# Mutating a nanobody against a TfoX/Sxy family protein

The surface covered by this nanobody was a patchwork of helices, strands and loops, with hydrophobic side chains lying among charged ones. It belonged to a TfoX/Sxy family protein from Betaproteobacteria.

Target sequence: MAANRDFADYCCELLSSVGPCLAKRMFGGWGLSLDGLTFAIIADLGDGDKLWLKADAYSRAQFEALQCQRFTYSGQKNGKPVNMSMGYYSAPVDAMESSLAMAPWARLALGSALAAQRLKVARKPAPKRRRSAGKPPGG

Starting nanobody sequence: EVQLVESGGGLVQAGGSLRLSCVASGISDDDYRIAWYRQPPGNERDWVATITPRRTIYADSVKGRFTVSRDNAKNTLYLQMNSLEPEDTATYYCWDGYTRIWGQGTLVTVSS

Co-folded model of the target and the binder:
């Protein structure tokens, strides 16, 4: 596996201020979830395994103010390489030192994941709301 | 503007029960109040419970004693606390996962 179980368990401990975190293997790393809701991942993008936290419009600037790295990888579009991005940022260095330091960042990540999941649920009402209600997918 | 207001705290003897409320205003649609936290005197804020899309999950220390419920018509989230112990003494906060705001808190004191 790209990252060992010990690092995944450590990251779950760091994130525990929001509840019990479970690490599940995924392609190229680990998904870290609270009750099946993924809000962090572990992946090696060429610089070793890192913890990546889910972000959104409300939290993005906070990560960028600390110069956290945006999760970016190479993909293919129409057979040509392009840079792809996910809505994740590397965890701040100081946050990796303790669960207390991680706590505000864990909450931002969980909040981003919960908001995204609430939008998915709102988009999937039973067919009673067939009109596009002005809520675009993803955002 | 969005505001969260907790209420229902007070003094209760060990073994007793309390029900806390978290009322939201300024939220026009879905209820995103999704977690309870508590802050014991002189300590950090601890996680109590979270509503996920699948269920409500609880901290081990309160599992089986605390229950979250919701009244959407009143835009209110409840925390029913049974079999209270002195270790449950804390200021209790609700947290909105969408706006990421906290309420002002309500103090629960459990005496022996």
């Amino acid at each position: 596996m790209a990252a060992n179980r010990d690092f995944a368990d450590y990251c779950c401990e760091l994130l525990s201020s929001v509840g019990p975190c479970l690490a599940k293997r995924m392609f190229g790393g680990w998904g870290l979830s609270l009750d099946g809701l993924t809000f962090a991942i572990i992946a090696d993008l060429g610089d070793g395994d890192k913890l990546w936290l889910k972000a959104d419009a409300y939290s993005r600037a906070q990560f960028e103010a600390l110069q956290c790295q945006r999760f970016t990888y190479s993909g293919q579009k129409n057979g040509k390489p392009v840079n792809m991005s996910m809505g994740y940022y590397s965890a701040p260095v100081d946050a990796m030192e303790s669960s207390l330091a991680m706590a505000p960042w864990a909450r931002l990540a969980l909040g981003s994941a919960l908001a995204a999941q609430r939008l998915k649920v709102a988009r999937k009402p039973a067919p009673k709301r067939r009109r596009s209600a002005g809520k675009p997918p993803g955002g | 503007e969005v505001q969260l207001v907790e209420s229902g705290g007070g003094l209760v003897q060990a073994g007793g029960s309390l029900r806390l409320s978290c009322v939201a205003s300024g939220i026009s649609d879905d209820d995103y109040r999704i977690a309870w936290y508590r802050q014991p005197p002189g300590n950090e804020r601890d996680w109590v419970a979270t509503i996920t899309p699948r269920r409500t999950i609880y901290a081990d220390s309160v599992k089986g004693r605390f229950t979250v419920s919701r009244d959407n018509a009143k835009n209110t989230l409840y925390l029913q606390m049974n079999s209270l112990e002195p270790e449950d003494t804390a200021t209790y906060y609700c947290w909105d996962g969408y706006t990421r705001i906290w309420g002002q808190g309500t103090l629960v004191t459990v005496s022996s």

Every structure and binding effect described here was computed, not measured. Residues are numbered sequentially along each chain, without an antibody numbering scheme.

At the start, the binder's CDR1 loop lay against target R118, CDR2 gathered around target D35, and CDR3 met the helix carrying target R107 and G111. The framework also took part, notably through W47 on target V18, G19 and P20. Each candidate was made by mutating the reference, meaning the best binder design so far.

## D to I at position 30, Y to H at position 32

Relative to the starting design, these two mutations were predicted to benefit binding. Binder position 30 had no steady target contact before or after, and H32 rested on target R118 as Y32 had, so the contacts did not explain the gain. Both mutations entered the reference.

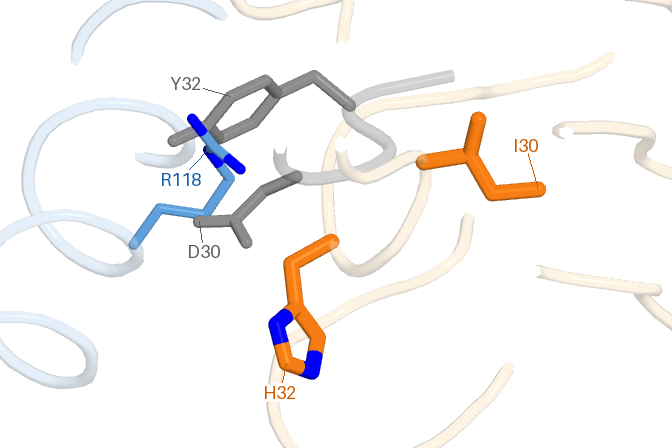
D to I at position 30 and Y to H at position 32 with target R118, the old binder laid onto the new pose (old side chains gray, new ones orange, target residues blue). In every panel, a dashed line is a polar contact in that particular model; some don't hold up in repeat predictions, and the text doesn't count them.

## G to S at position 97, R to Q at position 100

With these CDR3 mutations, the binder was expected to bind far less strongly. Binder R100 had formed a salt bridge with target D56, lain against Y58, L108 and G111, and hydrogen-bonded to S112 and the L108 backbone. The candidate could not be placed reliably. A shorter, neutral glutamine plausibly broke that network, although the serine could also have contributed. Neither mutation was kept.

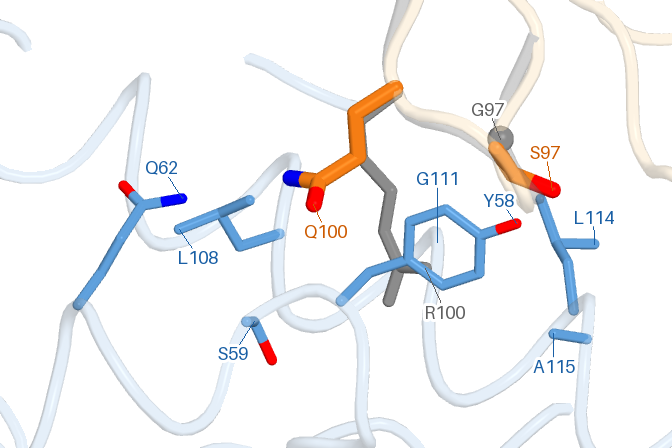
G to S at position 97 and R to Q at position 100, laid onto the reference pose, with target Y58, L108, G111 and L114.

## T to R at position 52

With T changed to R at position 52, predicted recognition of the target was poorer than in the reference. Arginine replaced a hydrogen bond to target D35 with a salt bridge, but the binder shifted, losing the packing of its P53 on target Q117 and its R55 on target D35. The longer side chain probably fitted poorly despite its complementary charge, and T52 stayed.

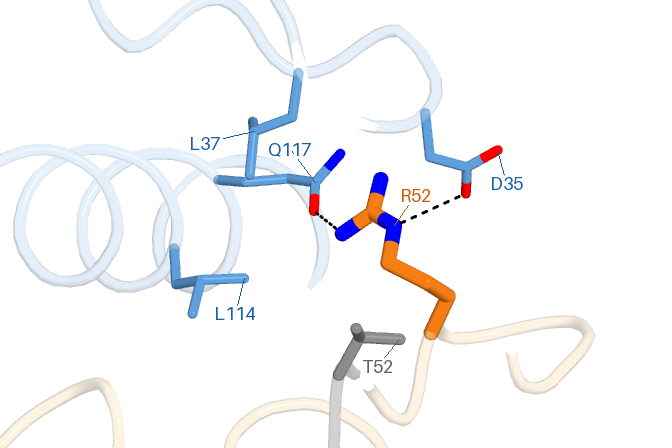
T to R at position 52 with target D35, L37, L114 and Q117.

## D to E at position 29, R to K at position 55, R to T at position 100

The sequence containing these three mutations was modelled as binding far more loosely, and was dropped. It had no dependable pose. The original residues had formed salt bridges with target R118, D35 and D56, respectively. Only the threonine removed a charge, making it the natural suspect, though it was not tested alone.

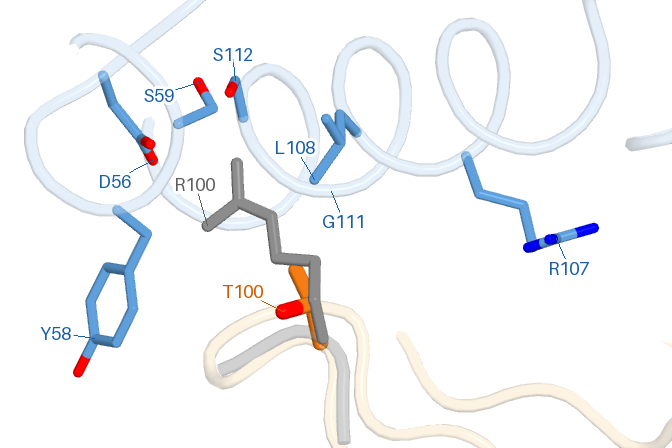
R to T at position 100, laid onto the reference pose, with target D56, Y58, L108 and S112.

## I to D at position 30, G to S at position 97

This pair brought a large loss of predicted affinity and was discarded. Binder D30 now touched target K135, while S97 only grazed the target helix, much as glycine had. The pose moved, adding contacts with target S17 and P20 but costing CDR2 packing on target D35 and Q117. This candidate alone could not separate the two mutations.

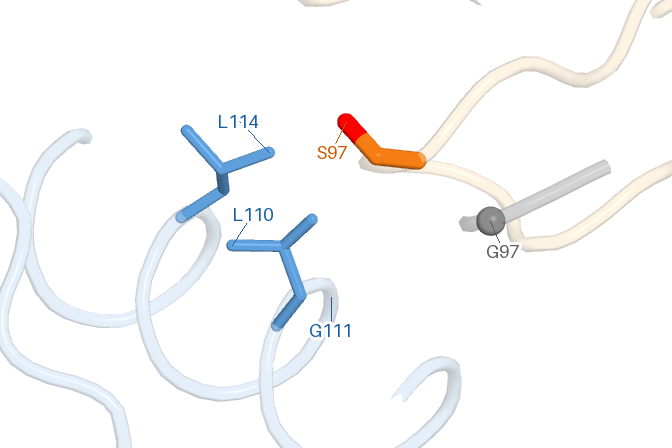
G to S at position 97 with target L110, G111 and L114.

## I to D at position 30

For I to D at position 30 alone, the computed binding verdict was unfavorable, so I30 stayed. Neither residue held a steady target contact, although binder P53 lost its packing on target Q117. Isoleucine evidently helped by some indirect route. The loss was smaller than with S97 present, suggesting that serine had carried its own cost.

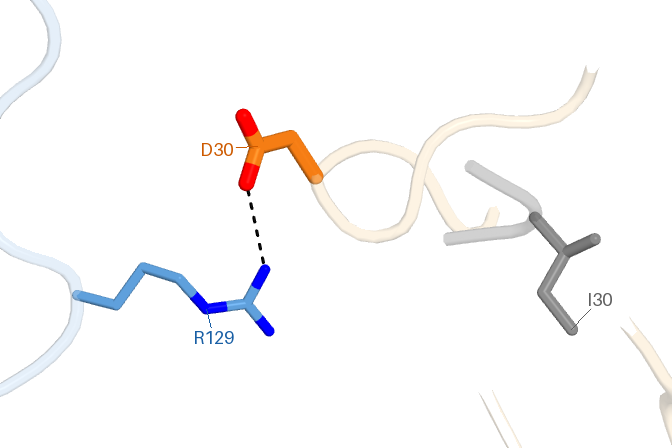
I to D at position 30 with target R129, the old binder laid onto the new pose.

## R to Q at position 100

On its own, R to Q at position 100 was predicted to be highly detrimental to binding, and was rejected. No trustworthy pose emerged. This reference apparently depended on arginine, whose charged tip paired with target D56 while its long side chain lay along the helix.

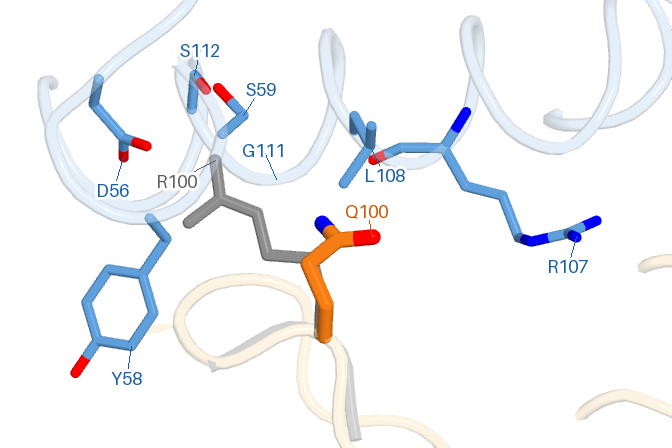
R to Q at position 100, laid onto the reference pose, with target D56, Y58, L108 and S112.

## D to W at position 29, T to V at position 99, R to L at position 100

Mutated at these three positions, the binder was expected to bind much less strongly, and the reference stood. Its placement was uncertain, but tryptophan and leucine could not have preserved the salt bridges to target R118 and D56. Binder T99 had only brushed target Y58. Added hydrophobicity seemingly did not make up for the missing charges.

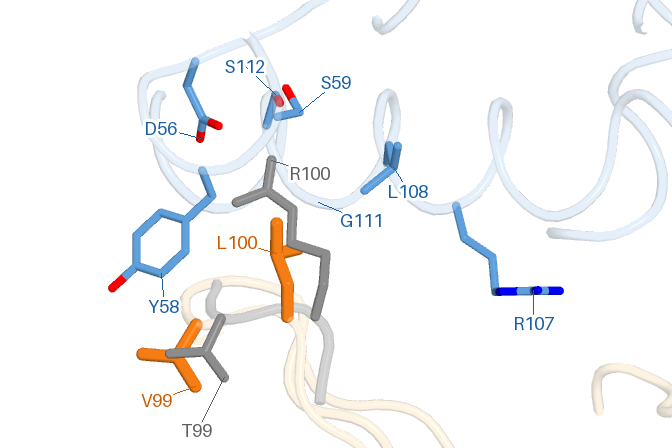
T to V at position 99 and R to L at position 100, laid onto the reference pose, with target D56, Y58 and L108.

## I to D at position 30, R to Q at position 100

In the candidate combining these mutations, modelled recognition was far poorer than in the reference. It lacked a reliable pose, as had the candidate with glutamine alone. Each mutation had been unfavorable separately, and their combination was also set aside.

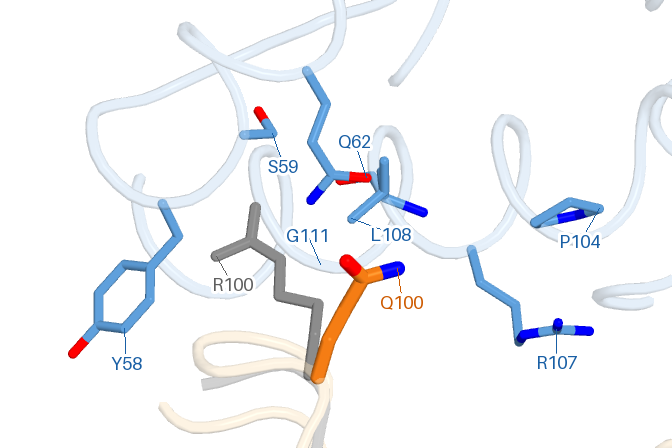
R to Q at position 100, laid onto the reference pose, with target Y58, R107, L108 and G111.

## R to W at position 33

The sequence containing R to W at position 33 was predicted to bind far more tightly, and became the reference. Binder R33 had pressed against target R118, bringing like charges together. Tryptophan instead lay on target L34, L37, L110 and L114. It probably both relieved the repulsion and buried a hydrophobic patch spanning the strands and helix.

Elsewhere, binder Y37 gained a hydrogen bond to the target S17 backbone. Binder I57 traded target L34 for P20, binder Y98 traded target A115 for L114, and binder P53 left target Q117.

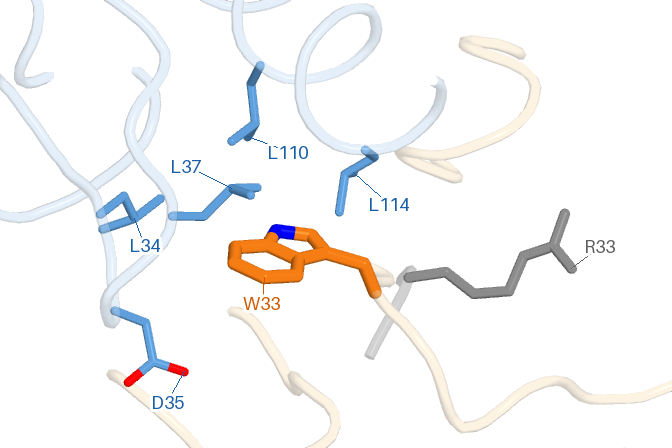
R to W at position 33 with target L34, L37, L110 and L114, the old binder laid onto the new pose.

## W to L at position 33, R to G at position 55, R to Q at position 100

These three mutations gave a loss of predicted affinity and were not retained. In a shifted pose, binder L33 reached target L110 and L114 but no longer L34 or L37, and G55 gave up the salt bridge to target D35. Binder Q100 lost the pairing with target D56, but touched L108 and hydrogen-bonded to the R107 backbone. Any of these changes could have contributed.

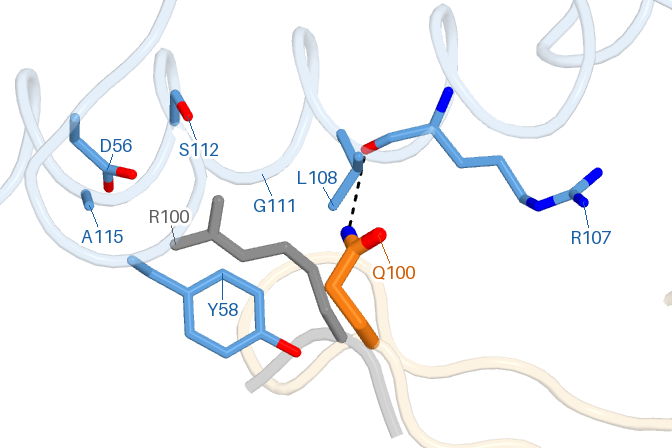
R to Q at position 100 with target D56, Y58, R107 and L108.

## W to M at position 33, I to W at position 57

For this pair, the computed verdict was strongly unfavorable, and the reference remained. Binder M33 missed target L37, while W57 added contact with target L34. Other contacts rearranged: binder Y37 and R54 lost hydrogen bonds to the target backbone at S17 and D35, while binder T50 gained one at V18. Poorer coverage of the leucines, extra bulk in CDR2, or both may have been responsible.

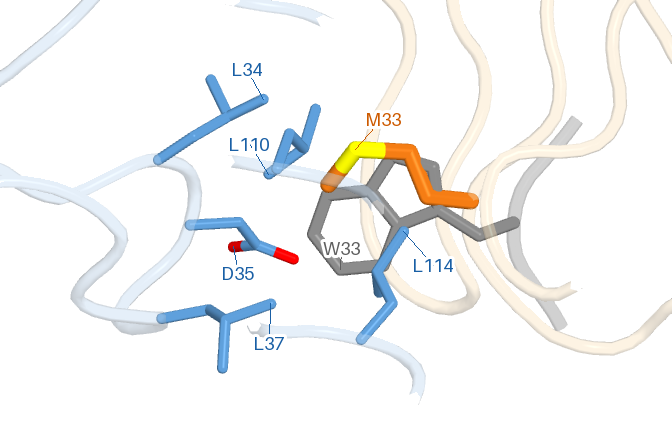
W to M at position 33 with target L34, L37, L110 and L114.

## H to F at position 32, G to A at position 97, R to Q at position 100

Together, these mutations were predicted to benefit binding, and all three entered the reference. Binder position 32 had no steady contact before or after. Binder A97 set its methyl group on target L110, where glycine had offered no side chain, and Q100 again met target L108 and the R107 backbone. Binder W33 added contact with target D35, and binder Y98 with target A115.

No single mutation could be credited. Still, R100 had become replaceable, perhaps because W33 and A97 now anchored the binder on the leucines. The cost of a mutation can depend on the sequence around it.

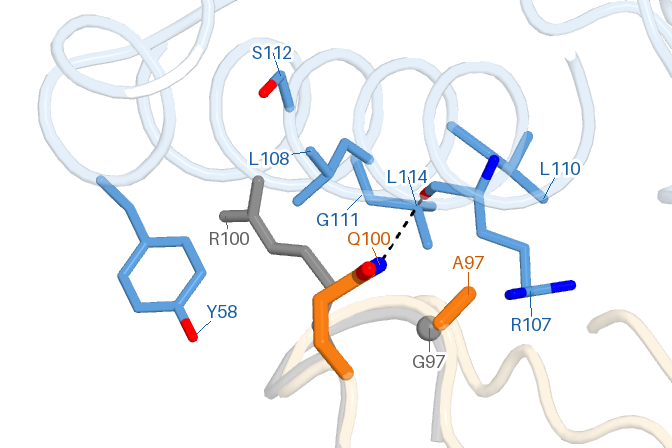
G to A at position 97 and R to Q at position 100 with target R107, L108 and L110.

## D to T at position 31, Y to F at position 98

With these two mutations, the binder was expected to bind less strongly, so neither was kept. Binder T31 gained contact with target R118, and F98 retained the tyrosine's packing on target L114, A115 and R118. Binder Q100 gained a hydrogen bond to the target L108 backbone, while binder T52 lost packing on target D35. These modest exchanges did not clearly explain the decline.

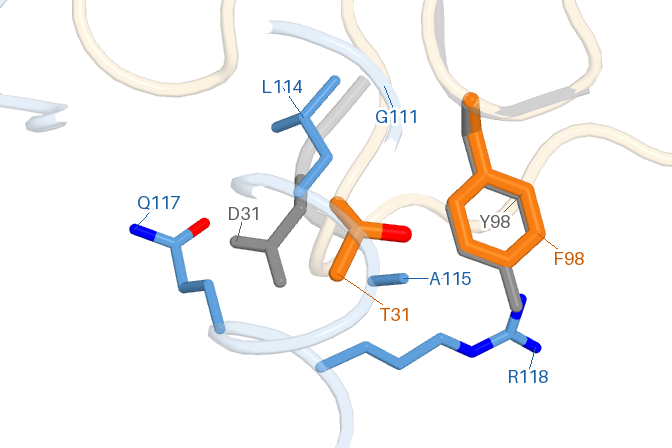
D to T at position 31 and Y to F at position 98 with target L114, A115 and R118.

## S to I at position 28, T to D at position 50, R to F at position 55

In this triple mutant, predicted recognition was far poorer than in the reference, which stayed unchanged. No convincing pose was found. Phenylalanine could not have kept the salt bridge to target D35, and aspartate may have put an unwelcome charge near hydrophobic target V18, which binder T50 had skimmed. Binder S28 had made no lasting contact.

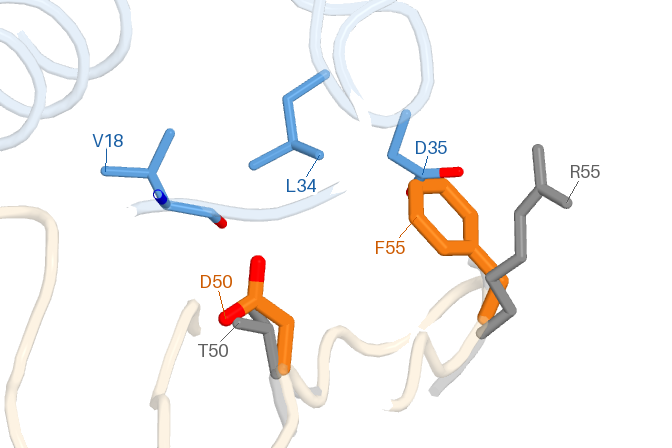
T to D at position 50 and R to F at position 55, laid onto the reference pose, with target V18, L34 and D35.

## W to L at position 33, A to N at position 97

The sequence containing this pair was modelled as binding far more loosely, and was rejected. Binder L33 held no steady contact, N97 only brushed the target helix, and binder W95 and Y98 came off target L110 and L114, respectively. New salt bridges from binder D29 and D31 to target R118 apparently could not replace that hydrophobic packing.

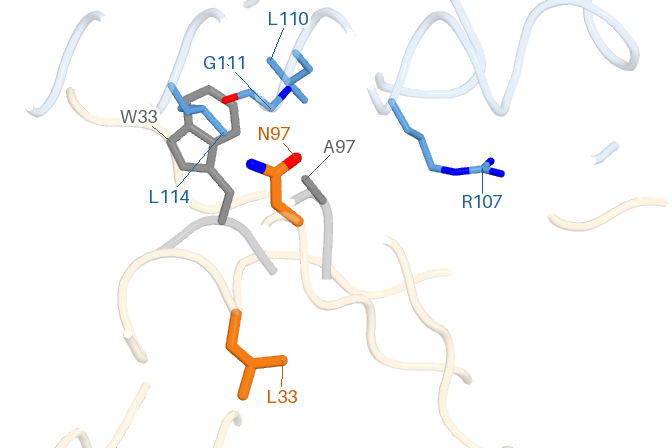
W to L at position 33 and A to N at position 97 with target R107, L110, G111 and L114, the old binder laid onto the new pose.

## The final design

The best design carried D to I at position 30, Y to F at position 32, R to W at position 33, G to A at position 97 and R to Q at position 100. It was predicted to bind far better than the start, with a confidently modelled interface.

Final sequence: EVQLVESGGGLVQAGGSLRLSCVASGISDIDFWIAWYRQPPGNERDWVATITPRRTIYADSVKGRFTVSRDNAKNTLYLQMNSLEPEDTATYYCWDAYTQIWGQGTLVTVSS

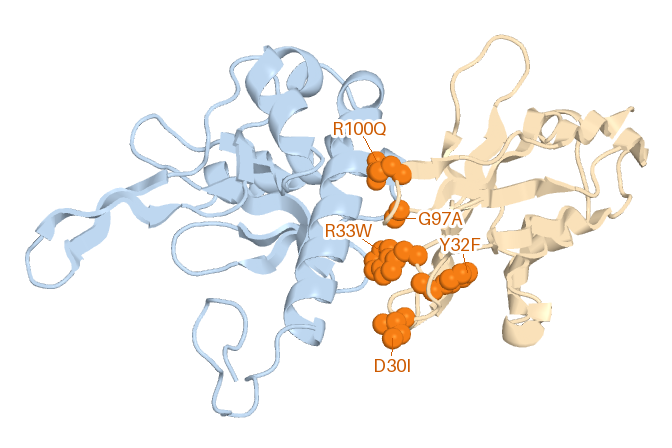
The whole final complex, with the target pale blue, the binder pale orange and the side chains that differ from the start as orange spheres.

## What the predictions favored

Above all, the predictions favored covering target L34, L37, L110 and L114 with a broad aromatic side chain, tryptophan, at binder position 33. Binder W95, a small nonpolar A97 and Y98 extended that packing along the helix. Beside this patch, target D35 was met by hydrogen bonds from binder T52 and R54 and by the positive charge of R55, with I57 packed alongside. Framework Y37, E44, W47 and W102 completed the interface but were never varied.

Binder position 100 appeared to need arginine before W33 was present, whereas glutamine was accommodated in the final combination. Isoleucine was preferred to aspartate at position 30, for no evident structural reason.

The predictions disfavored arginine at binder position 33, next to target R118, and at position 52. Candidates with leucine or methionine at 33, serine or asparagine at 97, or a replacement for R55 also fared worse, although those mutations always came with others. New salt bridges did not rescue candidates that lost packing elsewhere.